# Substitutions in a nanobody against a DUF4878 domain-containing protein

The target, a DUF4878 domain-containing protein from Bacteroidales: MKNIASWKLILLGVMASACGGNMEKEYEQAKLTAEGFSAAFFNMDFDRAASFCAPESYPWIRFKASNITEKDLEVYNREQRLAESELDDLTFRNDSTAVAVCNLSHVLLTDSLERQATMAQEMTFRIPLIKRDGKWLVKMEGPLQSVK

The starting nanobody, numbered sequentially along the chain: QVQLVESGGGSVQAGGSLRLSCVASGDTFSIEVYGWFRQAPGKEREGVAALNTGSGSTYYADSVKGRFTVSLDNAKNTVYLQMNSLKPEDTALYYCAAVVPPPGSTSISDFKNYWGQGTQVTVSA

Every structure described here, and every gain or loss in binding, was a computational prediction rather than a measurement.

## Trial 1: G35D/F111D/N113D

The model suggested that G35D/F111D/N113D left affinity far lower than in the starting design, which remained the reference. In CDR3, binder F111 had rested against target R62, A65 and S66, and binder N113 had hydrogen-bonded to the target's S66 backbone. Binder G35, in CDR1, had grazed target F63. The variant could not be placed reliably. Burying carboxylates here was probably costly, though no single substitution could be blamed.

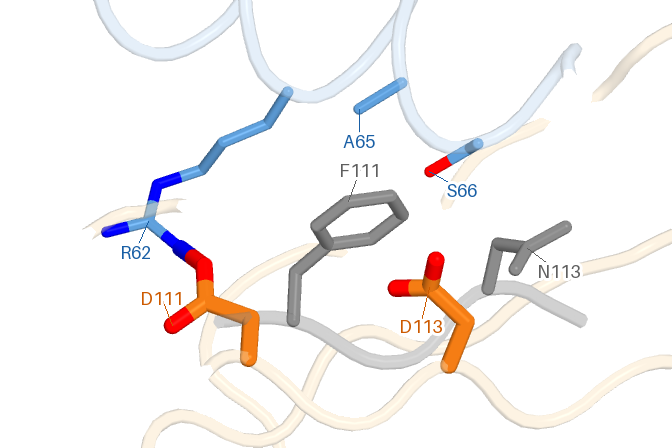
F111D and N113D beside target R62, A65 and S66, with old side chains in gray, new ones in orange and target residues in blue. Dashes in these pictures mark polar contacts in a single prediction; some don't hold up in repeat predictions, and the text doesn't count them.

## Trial 2: G35D/A50Q/I108L

Applied to the reference, G35D/A50Q/I108L was predicted to disfavor binding and was dropped. Binder A50, in CDR2, had touched target W60, while binder I108, in CDR3, had nestled among target F46, D47, A50, Y58, I61 and R62. Again no dependable pose emerged. Sharing G35D with trial 1 made a charge beside target F63 a suspect, but it was never tested alone.

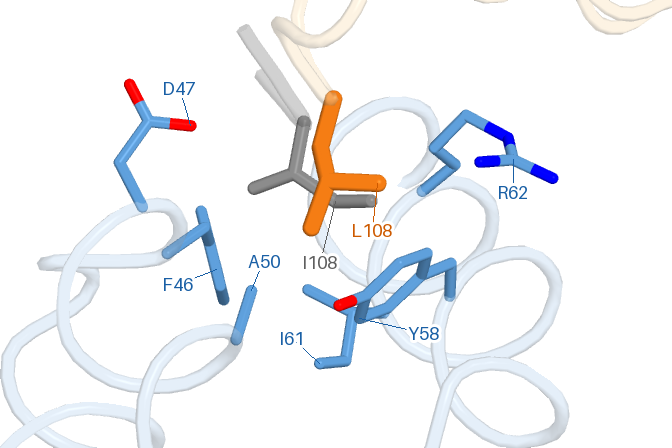
I108L among target F46, D47, A50, Y58, I61 and R62.

## Trial 3: T58L/S107A/N113K

Summary for T58L/S107A/N113K: a large predicted improvement, and the new reference. The pose shifted. Binder K113 kept the hydrogen bond to the target's S66 backbone and added bonds to target S66 and N67, plausibly through lysine's longer reach. Binder A107 gave up serine's bond to target D47, and binder L58, in CDR2, made no lasting contact where threonine had brushed target E141. The lysine looked the likeliest contributor, although this trial did not isolate it.

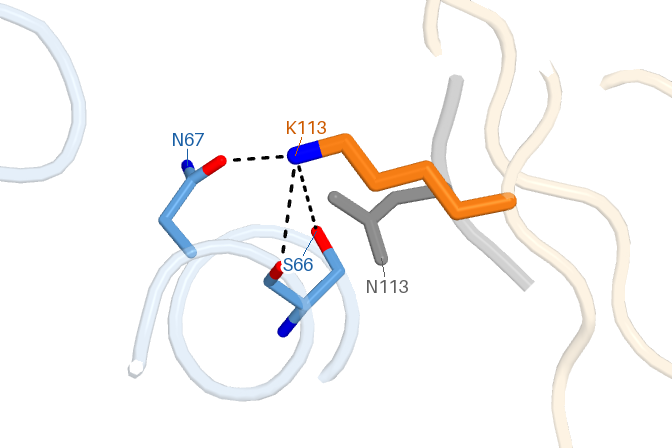
N113K beside target S66 and N67.

## Trial 4: T106S/I108L/K113N

In terms of predicted binding, T106S/I108L/K113N was a step backward, and the reference stood. The pose moved, and binder N113 only skimmed target S66, without lysine's hydrogen bonds. Binder L108 still met target F46, I61 and R62 but lost its backbone bonds to target D47 and R62. Binder S106 gained only a faint touch on target Y58. New framework contacts formed, but apparently did not offset the loosening of CDR3.

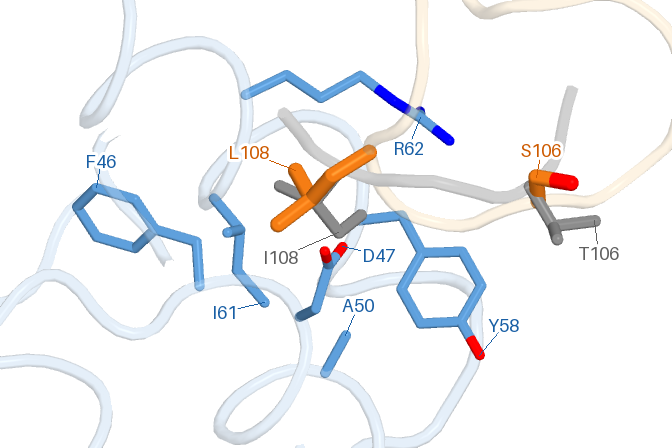
I108L and T106S with target F46, D47, A50, Y58, I61 and R62.

## Trial 5: I108L

The model suggested that I108L alone left affinity lower than before, so isoleucine stayed. Binder L108 kept the backbone bond to target D47 and still lay against target A50, Y58, I61 and R62. It lost contact with target F46 and the backbone bond to R62. Leucine branches one carbon farther from the backbone than isoleucine, and that shape seemed to fit less well in this version of the loop.

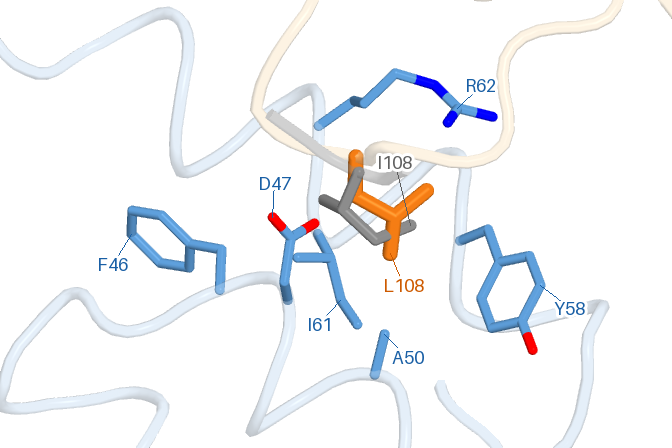
I108L with target F46, D47, A50, Y58, I61 and R62.

## Trial 6: N52S

Applied to the reference, N52S was predicted to favor binding and was carried forward. Binder position 52, in CDR2, touched target W60 both before and after, so the differences lay elsewhere. Binder S57 reached target E141, binder V99 reached target S66, and the backbone of binder D110 bonded to target R62, while binder I108 lost side-chain contact with that arginine. The smaller serine may have let the loops settle more closely.

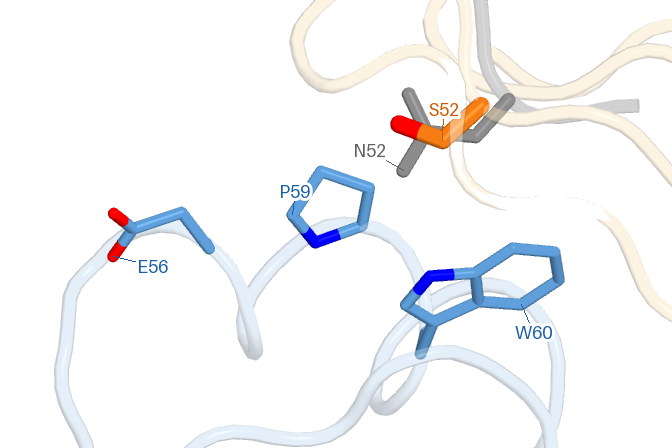
N52S near target E56, P59 and W60.

## Trial 7: S57A

Summary for S57A: a large predicted setback, and it was discarded. Binder S57, in CDR2, had lain against target W60 and E141; alanine kept only W60. Farther away, binder V33 lost target W60, and binder V99 lost target F63 and S66. A hydroxyl would suit a glutamate neighbor better than a bare methyl does, and it may have helped seat the binder, although no hydrogen bond to E141 had been seen.

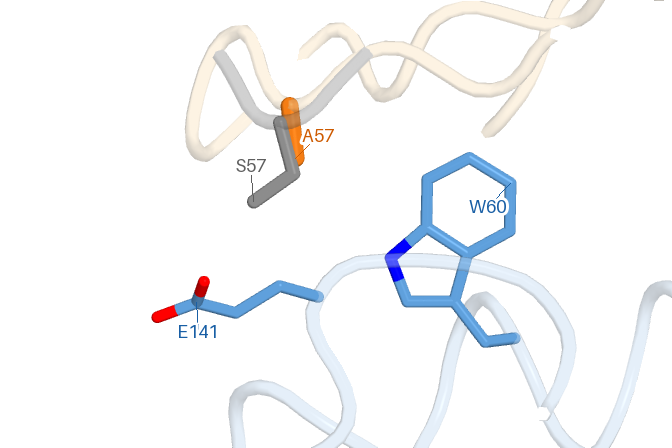
S57A beside target W60 and E141.

## Trial 8: A107S/I108L

In terms of predicted binding, A107S/I108L was an improvement, and it became the reference. Where alanine had made only glancing contact, binder S107 hydrogen-bonded to target D47 and, through its backbone, to target R62. Binder L108 kept target Y58, I61 and the backbone bond to D47, but lost target A50 and the bond to R62. Binder S109 also lost its bonds to D47.

Since I108L alone had scored worse in trial 5, the restored hydroxyl was a plausible source of the gain. However, N52S had entered in between, and A107S was never tested alone.

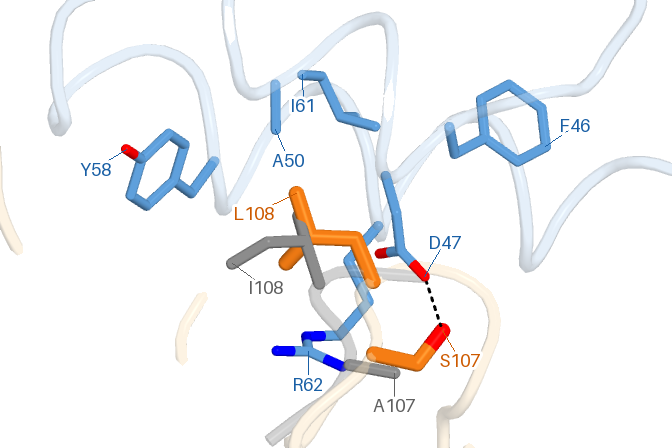
I108L and A107S with target F46, D47, A50, Y58, I61 and R62.

## Trial 9: V33E

The model suggested that V33E left affinity far lower than before, so valine was retained. Binder V33, in CDR1, had sat against target P59, W60 and F63, and the glutamate variant had no trustworthy pose. This patch of nonpolar rings probably offered a longer, charged side chain little to make up for its lost water.

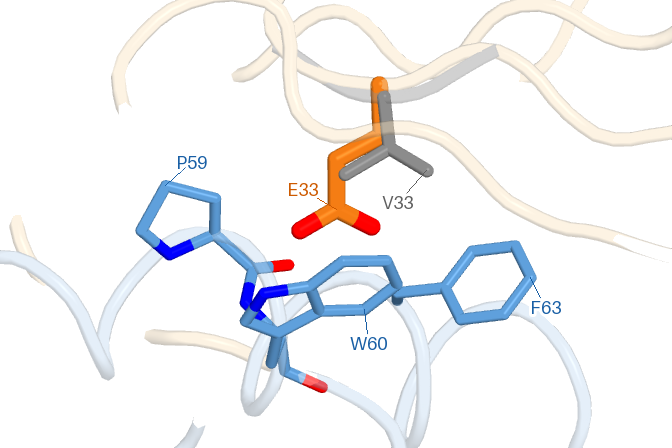
V33E laid onto the earlier design's pose, beside target P59, W60 and F63.

## Trial 10: S107N/K113R

Applied to the reference, S107N/K113R was predicted to disfavor binding strongly and was set aside. Binder N107 still touched target D47 but lacked serine's hydrogen bonds to D47 and R62. Binder R113 bonded to target S66 and N67 much as lysine had. The contacts therefore pointed toward position 107, where an amide may have been too bulky, though a cost from arginine could not be excluded.

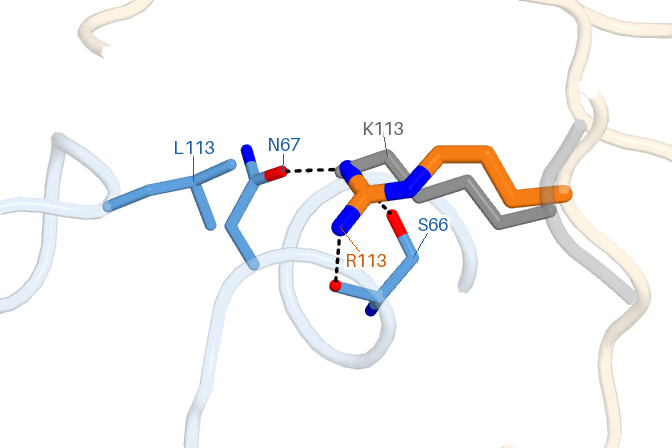
K113R with target S66, N67 and L113.

## Trial 11: V33F/F111Q

Summary for V33F/F111Q: a large predicted setback, leaving the reference unchanged. The complex could not be modelled with confidence. Phenylalanine at binder position 33 may have crowded target P59, W60 and F63, while glutamine at 111 removed the ring that had covered target R62, A65 and S66. Either could have accounted for the loss.

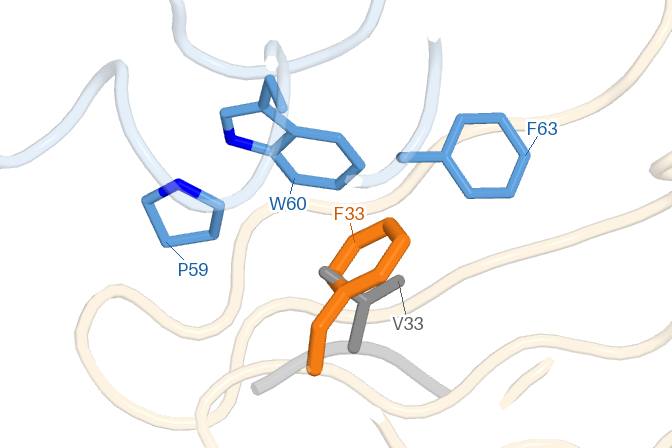
V33F beside target P59, W60 and F63.

## Trial 12: E32D/S52A/L108F

In terms of predicted binding, E32D/S52A/L108F was a long step backward and was not kept. Binder D32, in CDR1, preserved the salt bridge to target R62 but no longer reached target P59, which binder A52 now touched alongside W60. Binder F108 spread farther than leucine, adding target F46, A50 and R62. Elsewhere, binder V33 lost target W60, and binder S57 lost target E141. The contacts did not clearly explain so large a drop, but touching more residues evidently did not guarantee a better design.

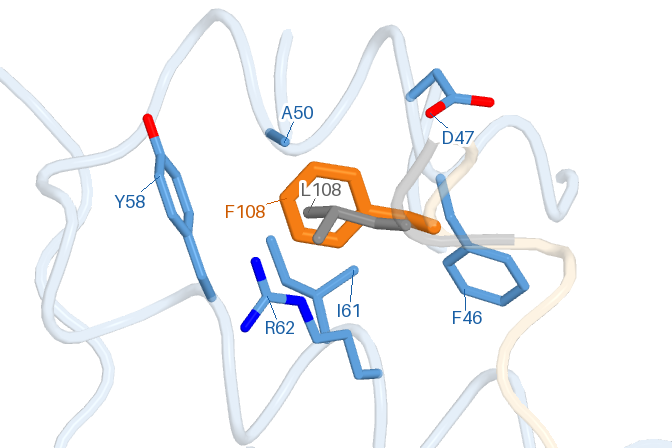
L108F among target F46, D47, A50, Y58, I61 and R62.

## Trial 13: V99H

The model suggested that V99H left affinity far below that of the reference, which was kept. Binder V99, near the start of CDR3, had fitted against target R62, F63 and S66. With histidine there, no convincing pose was found. The larger, polar ring was probably hard to accommodate in a space that suited a compact hydrophobic group.

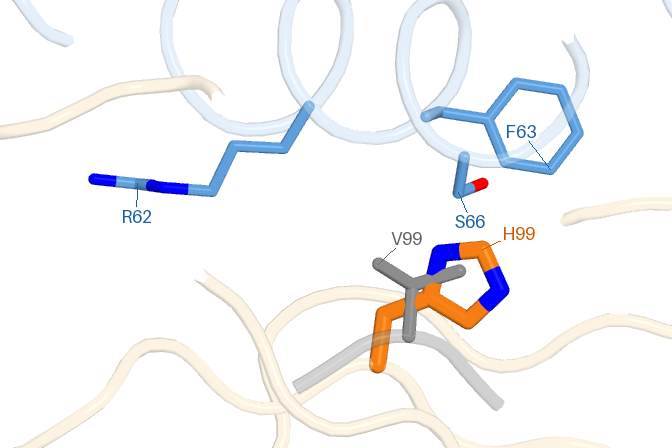
V99H beside target R62, F63 and S66.

## Trial 14: K113N

Applied to the reference, K113N was predicted to disfavor binding strongly, so lysine remained. Binder K113 had lain along target S66 and hydrogen-bonded to its backbone and to target N67; the reverted design had no reliable pose. Asparagine had bonded to S66 in the starting design but not to N67, so its shorter reach was a plausible limitation. This isolated substitution supported a role for lysine in the gain of trial 3.

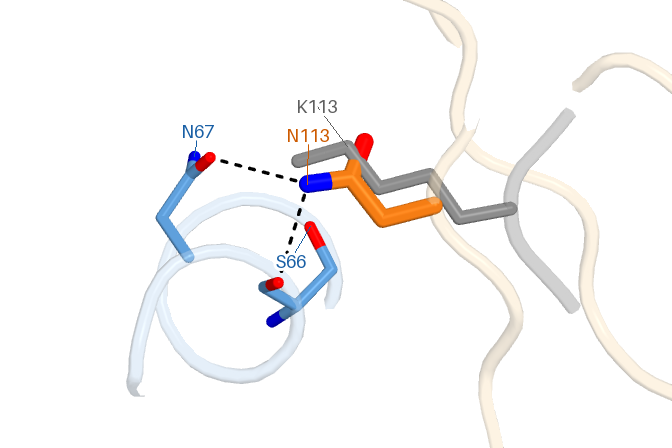
K113N beside target S66 and N67.

## Trial 15: V33I/L108G/D110L

Summary for V33I/L108G/D110L: a large predicted setback, and the reference held. Binder I33 kept valine's contacts with target P59, W60 and F63, and binder L110 kept the backbone bond to target R62. Binder G108, however, only brushed target Y58 and I61 and lost the backbone bond to target D47, while binder V99 slipped off target F63 and S66. Glycine may have left a cavity and a floppier loop, though its effect was not isolated.

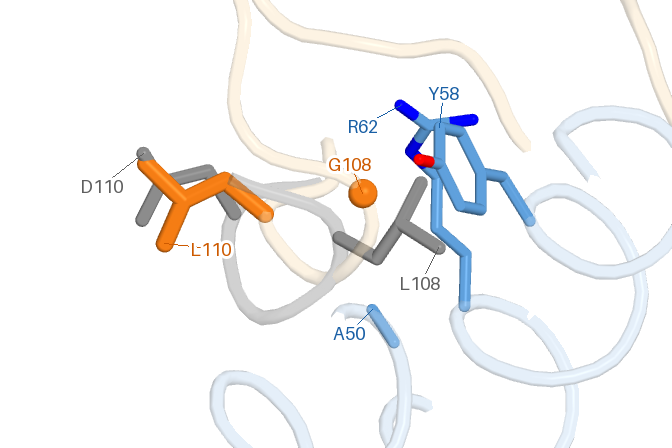
L108G and D110L near target A50, Y58 and R62, with the old binder laid onto the new pose.

## The best design

The best design came from trial 8 and carried N52S/T58L/I108L/N113K, with S107 restored. It had a confidently modelled interface and was predicted to bind far better than the start.

Its sequence: QVQLVESGGGSVQAGGSLRLSCVASGDTFSIEVYGWFRQAPGKEREGVAALSTGSGSLYYADSVKGRFTVSLDNAKNTVYLQMNSLKPEDTALYYCAAVVPPPGSTSLSDFKKYWGQGTQVTVSA

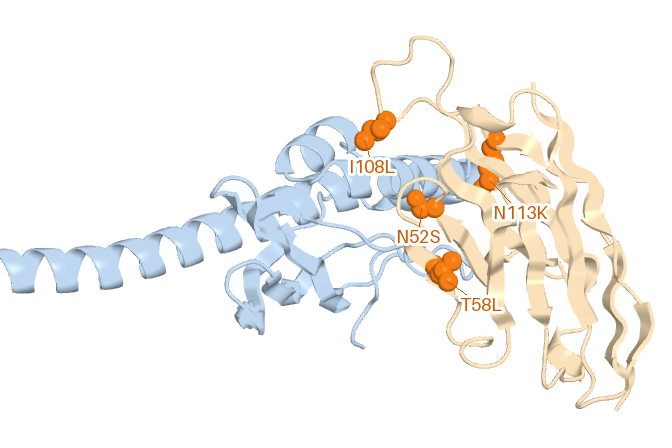
The whole final complex, with the target in pale blue, the binder in pale orange and side chains that differ from the start as orange spheres.

## What the predictions favored for this target

The interface centered on the target helix spanning Y58 to N67. Against it, the predictions favored compact hydrophobic side chains at binder positions 33 and 99, flanking target F63, and a long hydrogen-bond donor, lysine, at 113 to reach target S66 and N67. The best design also kept binder F111 over target R62, A65 and S66, and binder E32 paired with R62, though neither was tested alone.

In CDR2, serine was favored over asparagine at 52, beside target W60, and over alanine at 57, beside target E141. In CDR3, the best pairing was S107, bonding to target D47, with an aliphatic residue at 108 against target Y58 and I61. The choice between leucine and isoleucine there appeared to depend on context.

The clearest substitutions to avoid were V33E, S57A, V99H and K113N, each predicted to be very costly by itself. Aspartate at binder position 35, polar replacements for F111, asparagine at 107, and glycine or phenylalanine at 108 appeared only in unfavorable combinations, so the case against them was less certain.